Redesigning a nanobody against thioredoxin

The target is thioredoxin from Eubacterium, a member of a family of small proteins that reduce disulfide bonds.

Target sequence: MAVVKVDKTNFDEVVLNNDKPVIVDFWASWCGPCKMLSPVMEEVAAENDTFVVASLNVDDSMDIAQEYAVTNIPCLVVFKDGAEVNRSIGVISKEEVVALV

Starting nanobody: QVQLVESGGGLVQAGGSLTLSCVASGRTDSLYAMGWFRQAPGKEREFVAAIRWSDGSTNYADSVKGRFTISRDDAKNTVYLQMNSLKPEETAVYYCAAYLEIRTPGVVFLTFYWGQGTQVTVSS

The site includes the target's stretch from Trp30 to Pro33, a loop from Thr71 to Pro74, the segment from Ile89 to Val91, and a largely acidic patch from Asp59 to Asp63. Residues are numbered sequentially along each chain, without an antibody numbering scheme. All structures and effects on binding here come from computation, not experiment. Each trial modifies the template, meaning the best design so far, and is compared with it.

Problem: The binder's Tyr32, in CDR1, hydrogen-bonds to the backbone of target Trp30 and Gly32, while its Tyr99, in CDR3, rests against Trp30. What does Tyr32Met/Tyr99Arg do?

Solution: Predicted binding is weaker, and the model finds no reliable pose. Methionine lacks tyrosine's hydroxyl and arginine brings charge to an aromatic contact, so either could be responsible.

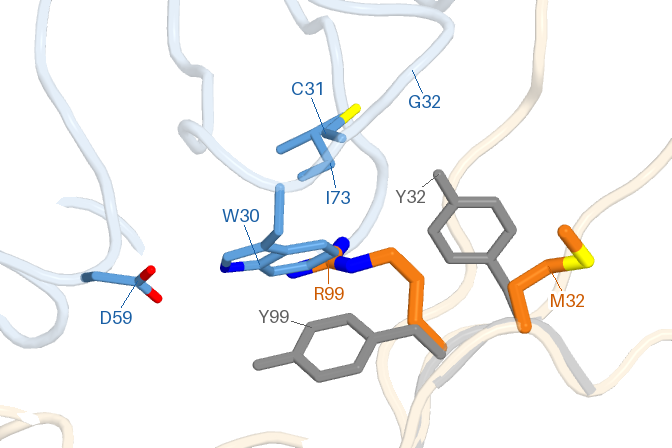
Tyr32Met/Tyr99Arg is laid onto the template's pose near target Trp30 and Gly32, with old side chains gray, new ones orange and target residues blue. Throughout, dashed lines are the polar contacts of just the one model drawn; some don't hold up in repeat predictions, and the text doesn't count them.

Problem: In CDR3, Leu110 packs against target Trp30, Cys31 and Ile73 and shares a backbone hydrogen bond with Ile73. Its neighbor Thr111 hydrogen-bonds to target Asn72. How does Leu110Gly/Thr111Ser fare?

Solution: It is inferior by the score, with an uncertain placement. Serine keeps a hydroxyl, so the loss of leucine's nonpolar bulk is the likelier cause, though the mutations are not separated.

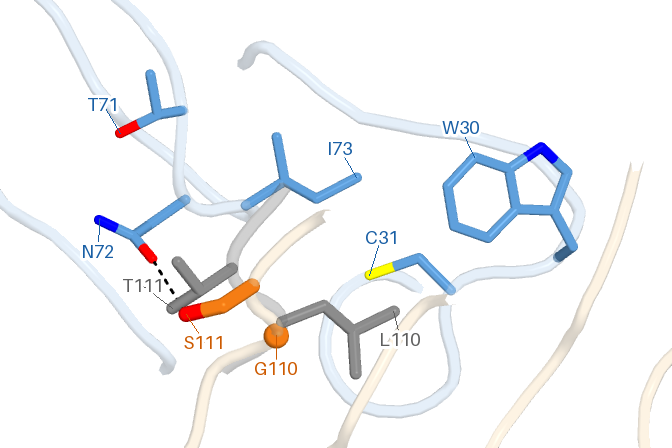
Leu110Gly/Thr111Ser is shown with target Trp30, Cys31, Asn72 and Ile73.

Problem: What happens with Tyr99Arg alone, replacing the ring that lies against target Trp30?

Solution: The mutation is predicted to destabilize the complex, and no dependable pose emerges. Arginine is thus unfavorable even with Tyr32 intact, perhaps because a long, charged side chain fits poorly beside the tryptophan.

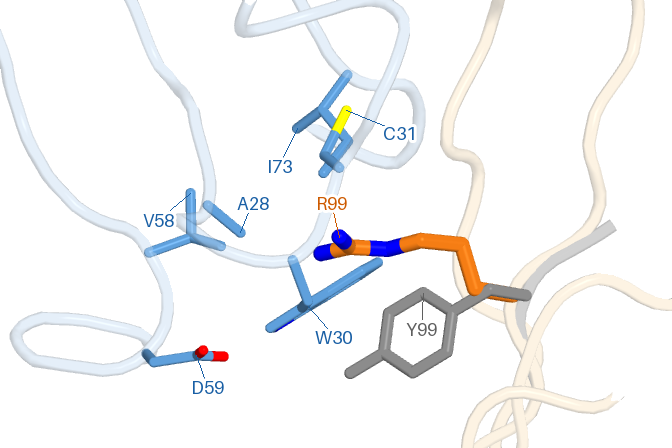
Tyr99Arg is overlaid on the template's pose near target Trp30, Asp59 and Ile73.

Problem: The binder's Phe109, in CDR3, lies against target Asn72, Ile89 and Gly90. What is the effect of Phe109His?

Solution: The predicted effect is negative, and the binding geometry is unresolved. A smaller, more polar ring may be a poorer partner for the greasy Ile89.

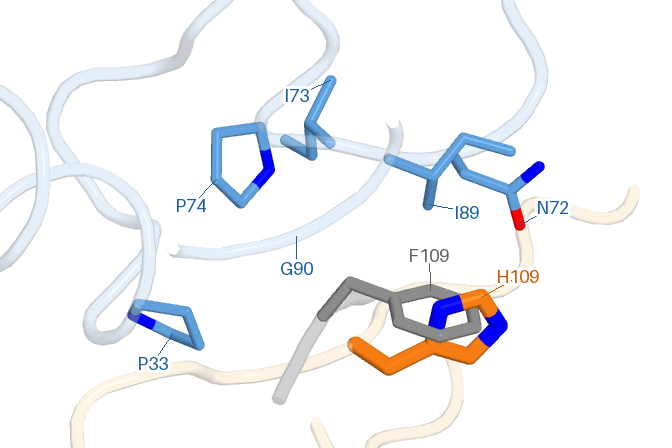
Phe109His is overlaid on the template's pose beside target Asn72, Ile89 and Gly90.

Problem: Binder Tyr99 and Leu110 both touch target Trp30, and Leu110 also meets Cys31 and Ile73. What comes of Tyr99Lys/Leu110Phe?

Solution: The variant is predicted to bind more weakly and cannot be placed with confidence. Lysine may share arginine's difficulty, or phenylalanine may crowd the leucine's niche.

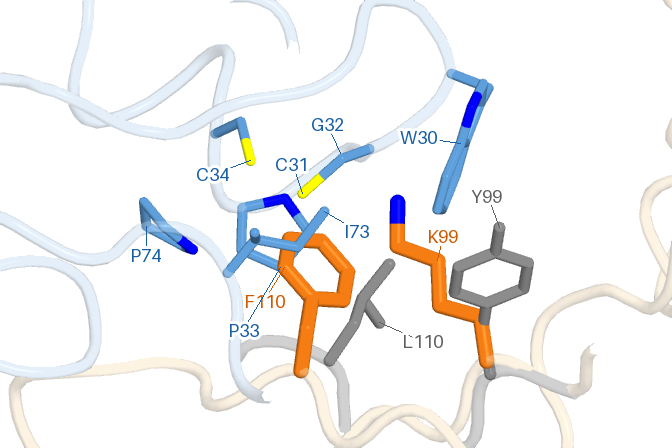
Tyr99Lys/Leu110Phe is laid onto the template's pose near target Trp30, Cys31 and Ile73.

Problem: Phe109Tyr adds a hydroxyl to the ring that contacts target Asn72, Ile89 and Gly90. Does it matter?

Solution: Predicted binding is essentially unchanged, and the template stays. Tyrosine still covers Asn72 and Ile89, though not Gly90, suggesting that the shared six-membered ring does much the same job.

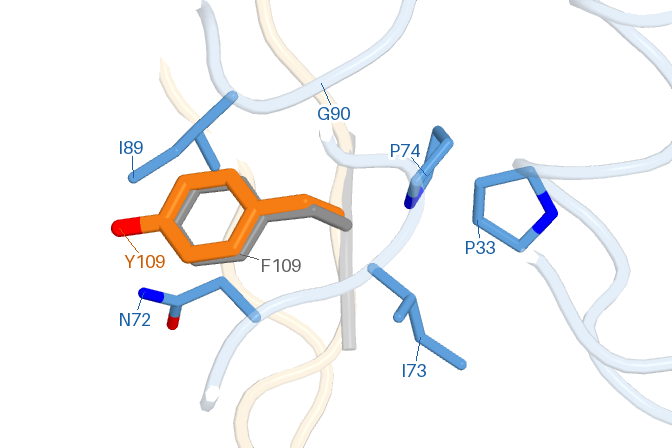
Phe109Tyr is shown with target Asn72, Ile89 and Gly90.

Problem: Binder Tyr32 bonds to the target backbone at Trp30 and Gly32, and Phe109 sits against Asn72, Ile89 and Gly90. What does Tyr32Trp/Phe109Trp do?

Solution: The pair is inferior by the score and yields no trustworthy pose. The larger rings may be hard to accommodate, and position 32 loses its hydroxyl, but the blame cannot be divided.

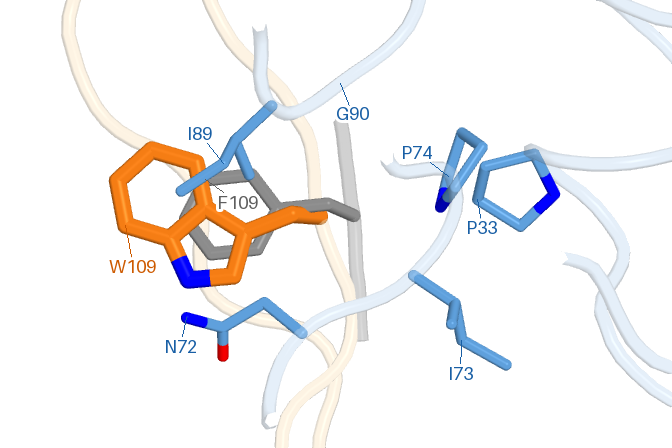
Phe109Trp, one mutation of the pair, is shown with target Asn72, Ile89 and Gly90.

Problem: Leu110Met puts an unbranched nonpolar chain where leucine meets target Trp30, Cys31 and Ile73. How does it compare?

Solution: Predicted binding is weaker, with the pose left in doubt. Both residues are hydrophobic, so leucine's branched shape probably matters.

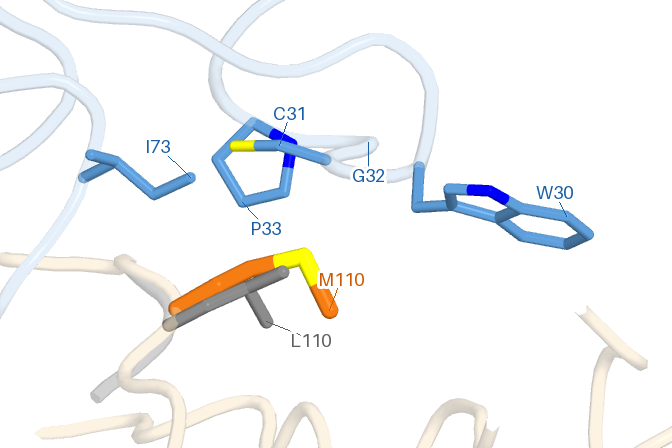
Leu110Met is shown with target Trp30, Cys31 and Ile73.

Problem: Phe109Val swaps the ring against target Asn72, Ile89 and Gly90 for a short, branched side chain. What follows?

Solution: The complex is predicted to be destabilized, and no clear arrangement emerges. Valine may constrain the backbone by branching close to it, without supplying the ring's packing.

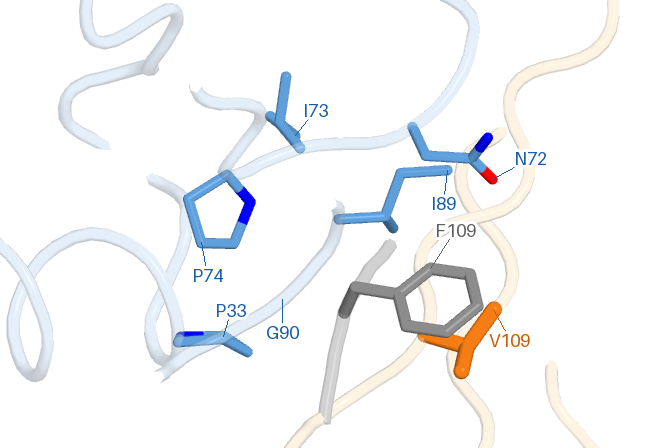
Phe109Val is overlaid on the template's pose near target Asn72, Ile89 and Gly90.

Problem: The binder's Asn59, in CDR2, only grazes target Trp30, and its Val107, in CDR3, brushes Ile89 and Gly90. What does Asn59Asp/Val107Gly change?

Solution: The predicted effect is about neutral, and neither mutation is kept. The new aspartate sits near the target's own Asp59, a like charge, while Gly107 makes no lasting contact. Both original residues seem peripheral in this template.

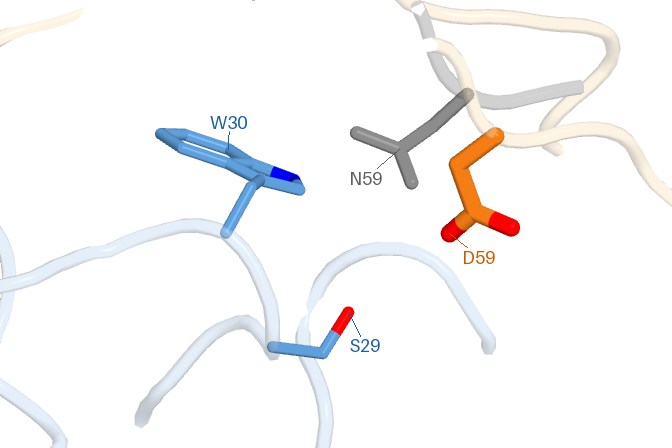
Asn59Asp, one mutation of the pair, is shown with target Ser29 and Trp30.

Problem: In CDR3, Tyr99 leans on target Trp30 and Val108 on target Pro33. How does Tyr99Ala/Val108His fare?

Solution: It is predicted to bind far more tightly and becomes the template. Ala99 still touches Trp30, so that contact needs no ring. His108 packs against Pro33 and Met36, and its backbone hydrogen-bonds to that of target Val91. The small alanine may relieve crowding while the new bond anchors the loop, but neither mutation can be credited alone.

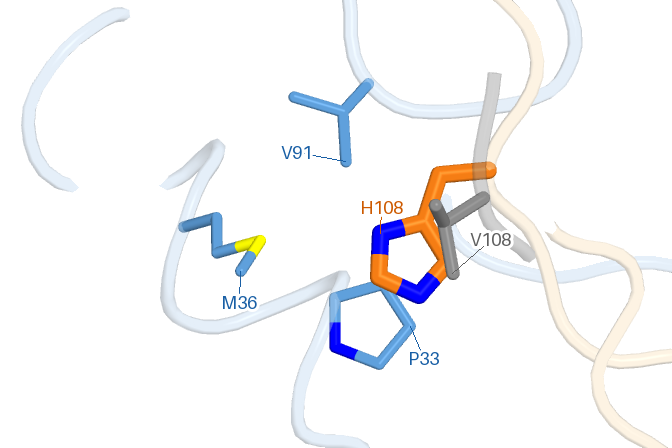
Val108His, one mutation of the pair, is shown with target Pro33, Met36 and Val91.

Problem: Binder Leu110 now contacts target Trp30, Cys31 and Pro33, retaining its backbone bond to Ile73. What does Leu110His do?

Solution: The predicted effect is strongly negative, with no reliable pose. A flat, polar ring probably matches this nonpolar niche in neither shape nor chemistry.

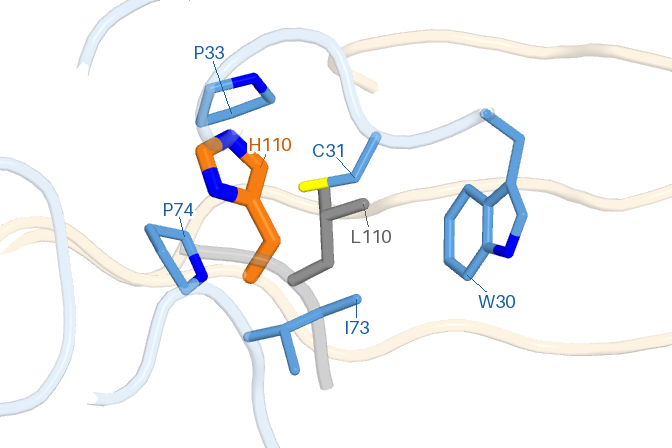
Leu110His is shown with target Trp30, Cys31, Pro33 and Ile73.

Problem: Leu110Phe offers a nonpolar ring to the same target Trp30, Cys31 and Pro33. What is the result?

Solution: It is far inferior by the score, and its placement is uncertain. As with methionine, hydrophobicity is not enough, and the ring may simply be too large.

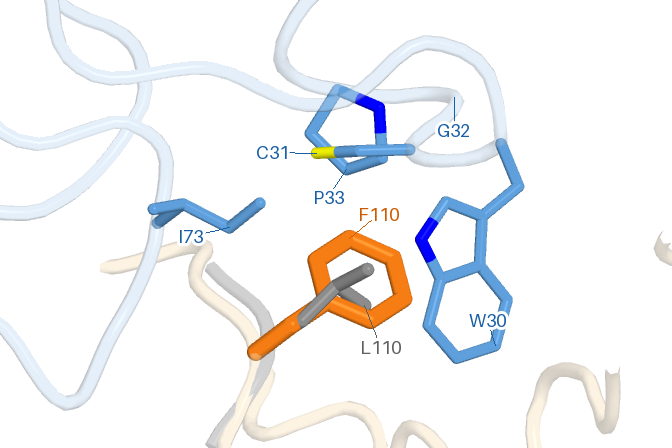
Leu110Phe is shown with target Trp30, Cys31, Pro33 and Ile73.

Problem: Phe109Gly removes the side chain lying against target Asn72, Ile89 and Gly90. How does the complex respond?

Solution: The mutation is predicted to stabilize it and joins the template. Gly109 only skims target Pro33, Ile73, Pro74 and Gly90, but binder Ile102 now reaches Asn72 and Val107 settles against Ile89. Elsewhere, binder Glu44 loses its salt bridge to target Lys8. Glycine's flexibility and small size may let these neighbors take over the ring's packing, which histidine or valine might obstruct, although those were tried on an earlier template.

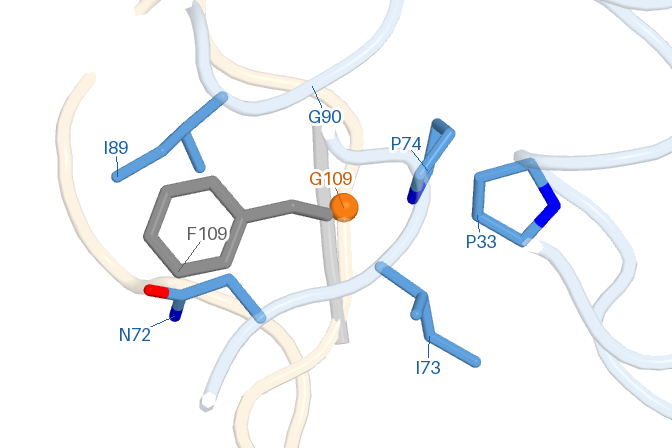
Phe109Gly is shown with target Pro33, Asn72, Ile89 and Gly90.

Problem: Binder Tyr32 hydrogen-bonds to the backbone of target Gly32. Phe112, in CDR3, packs against Trp30, Thr71 and Ile73 and bonds backbone to backbone with Thr71. What does Tyr32Thr/Phe112Met do?

Solution: Predicted binding is weaker. Met112 preserves the phenylalanine's contacts, whereas Thr32 has no stable contact with the target. That points to the shortened side chain at position 32, without isolating it.

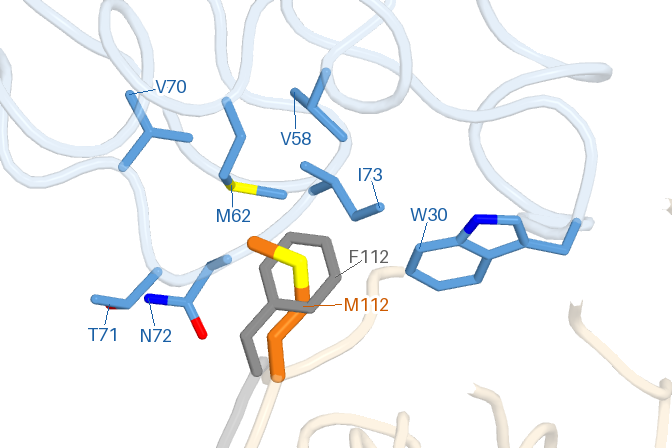
Phe112Met, one mutation of the pair, is shown with target Trp30, Thr71 and Ile73.

Problem: Binder Leu110 sits against target Cys31 and Pro33, its backbone bonded to Ile73. What about Leu110Asp?

Solution: The variant is predicted to bind much more weakly, and no convincing pose is found. Burying a negative charge against nonpolar residues is probably costly.

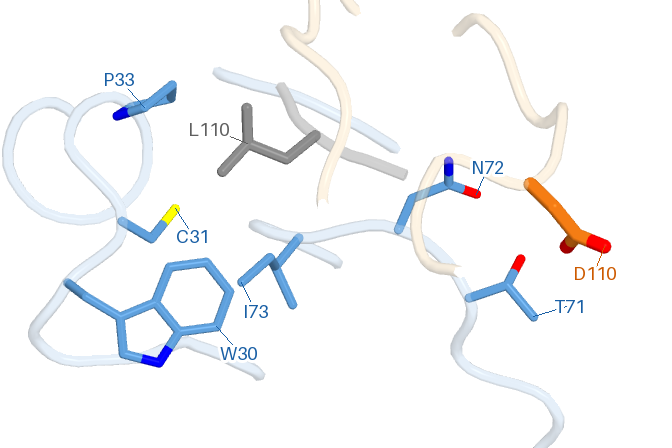
Leu110Asp is overlaid on the template's pose near target Cys31, Pro33 and Ile73.

Problem: The binder's Arg52, in CDR2, lies near the similarly charged target Lys35, while Leu110 contacts Cys31, Pro33 and Ile73. What is the net effect of Arg52His/Leu110Gly?

Solution: It is much inferior by the score, with the pose unresolved. Histidine could ease the repulsion, but any benefit is hidden. Given the other results at position 110, losing leucine is the likely cause.

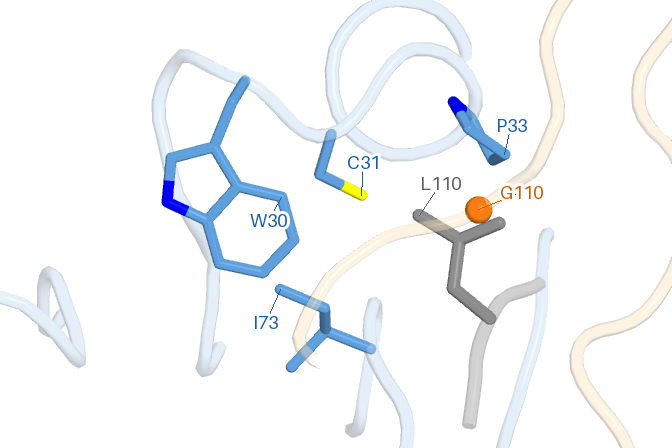
Leu110Gly, one mutation of the pair, is shown with target Trp30, Cys31, Pro33 and Ile73.

Problem: Phe112Leu replaces the ring touching target Trp30, Thr71 and Ile73 with a branched aliphatic side chain. How does it do?

Solution: Predicted binding is much stronger, and the template takes on the mutation. Leu112 keeps the packing on Trp30 and Ile73 and the backbone bond to Thr71, though it no longer packs against Thr71. The binder's framework Phe37 gains contact with Trp30, suggesting that the compact leucine lets the binder close around the tryptophan.

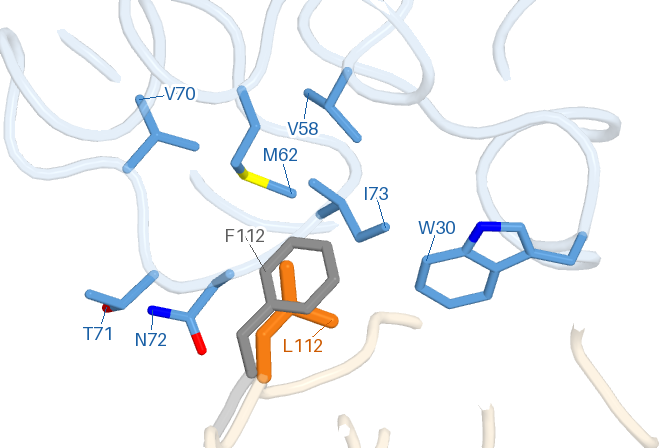
Phe112Leu is shown with target Trp30, Thr71 and Ile73.

Problem: Binder Gly109 lightly touches target Pro33, Ile73, Pro74 and Gly90. What does Gly109Lys bring?

Solution: It is predicted to destabilize the complex greatly. Lys109 hydrogen-bonds to Asn72 and packs against Asn72 and Ile89, while binder Leu110 gains contact with Trp30 and Thr111 with Asn72. Only Ile102's packing on Asn72 is lost, so the contacts do not readily explain the drop. Giving up glycine's flexibility may contribute.

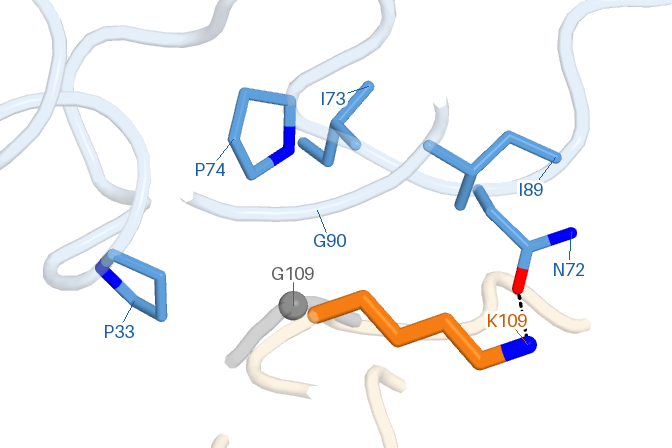
Gly109Lys is shown with target Asn72, Ile89 and Gly90.

The best design carries Tyr99Ala/Val108His/Phe109Gly/Phe112Leu, all in CDR3. It is far superior to the starting nanobody by the score, and its interface is modelled with confidence.

Final sequence: QVQLVESGGGLVQAGGSLTLSCVASGRTDSLYAMGWFRQAPGKEREFVAAIRWSDGSTNYADSVKGRFTISRDDAKNTVYLQMNSLKPEETAVYYCAAALEIRTPGVHGLTLYWGQGTQVTVSS

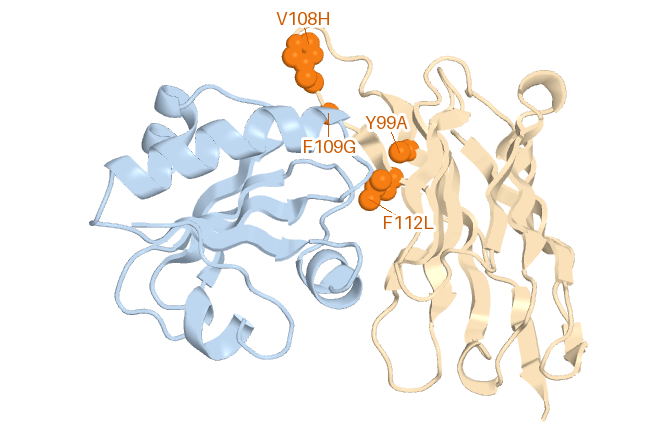
The final complex has the target in pale blue, the binder in pale orange and the mutated side chains as orange spheres.

The predictions favor a binder that surrounds target Trp30 with uncharged, mostly nonpolar side chains, here Phe37, Phe47, Ala50, Asn59, Ala99 and Leu112. They also favor a CDR3 whose backbone bonds to the target's, from binder positions 108, 110 and 112 to Val91, Ile73 and Thr71. Binder Thr111 and Ile102 engage Asn72, while framework Phe37, Arg45 and Trp114 cover target Met62.

The clearest preferences are leucine at 110, against Cys31 and Pro33, leucine at 112, and glycine at 109. Alanine at 99 and histidine at 108 are supported as a pair. Tyr32 is worth keeping for its bond to target Gly32, though it was never changed alone. The predictions argue against long, positive side chains at 99, lysine, histidine or valine at 109, and every tested replacement for Leu110. On this surface, fit appears to count for more than side-chain size or added contacts.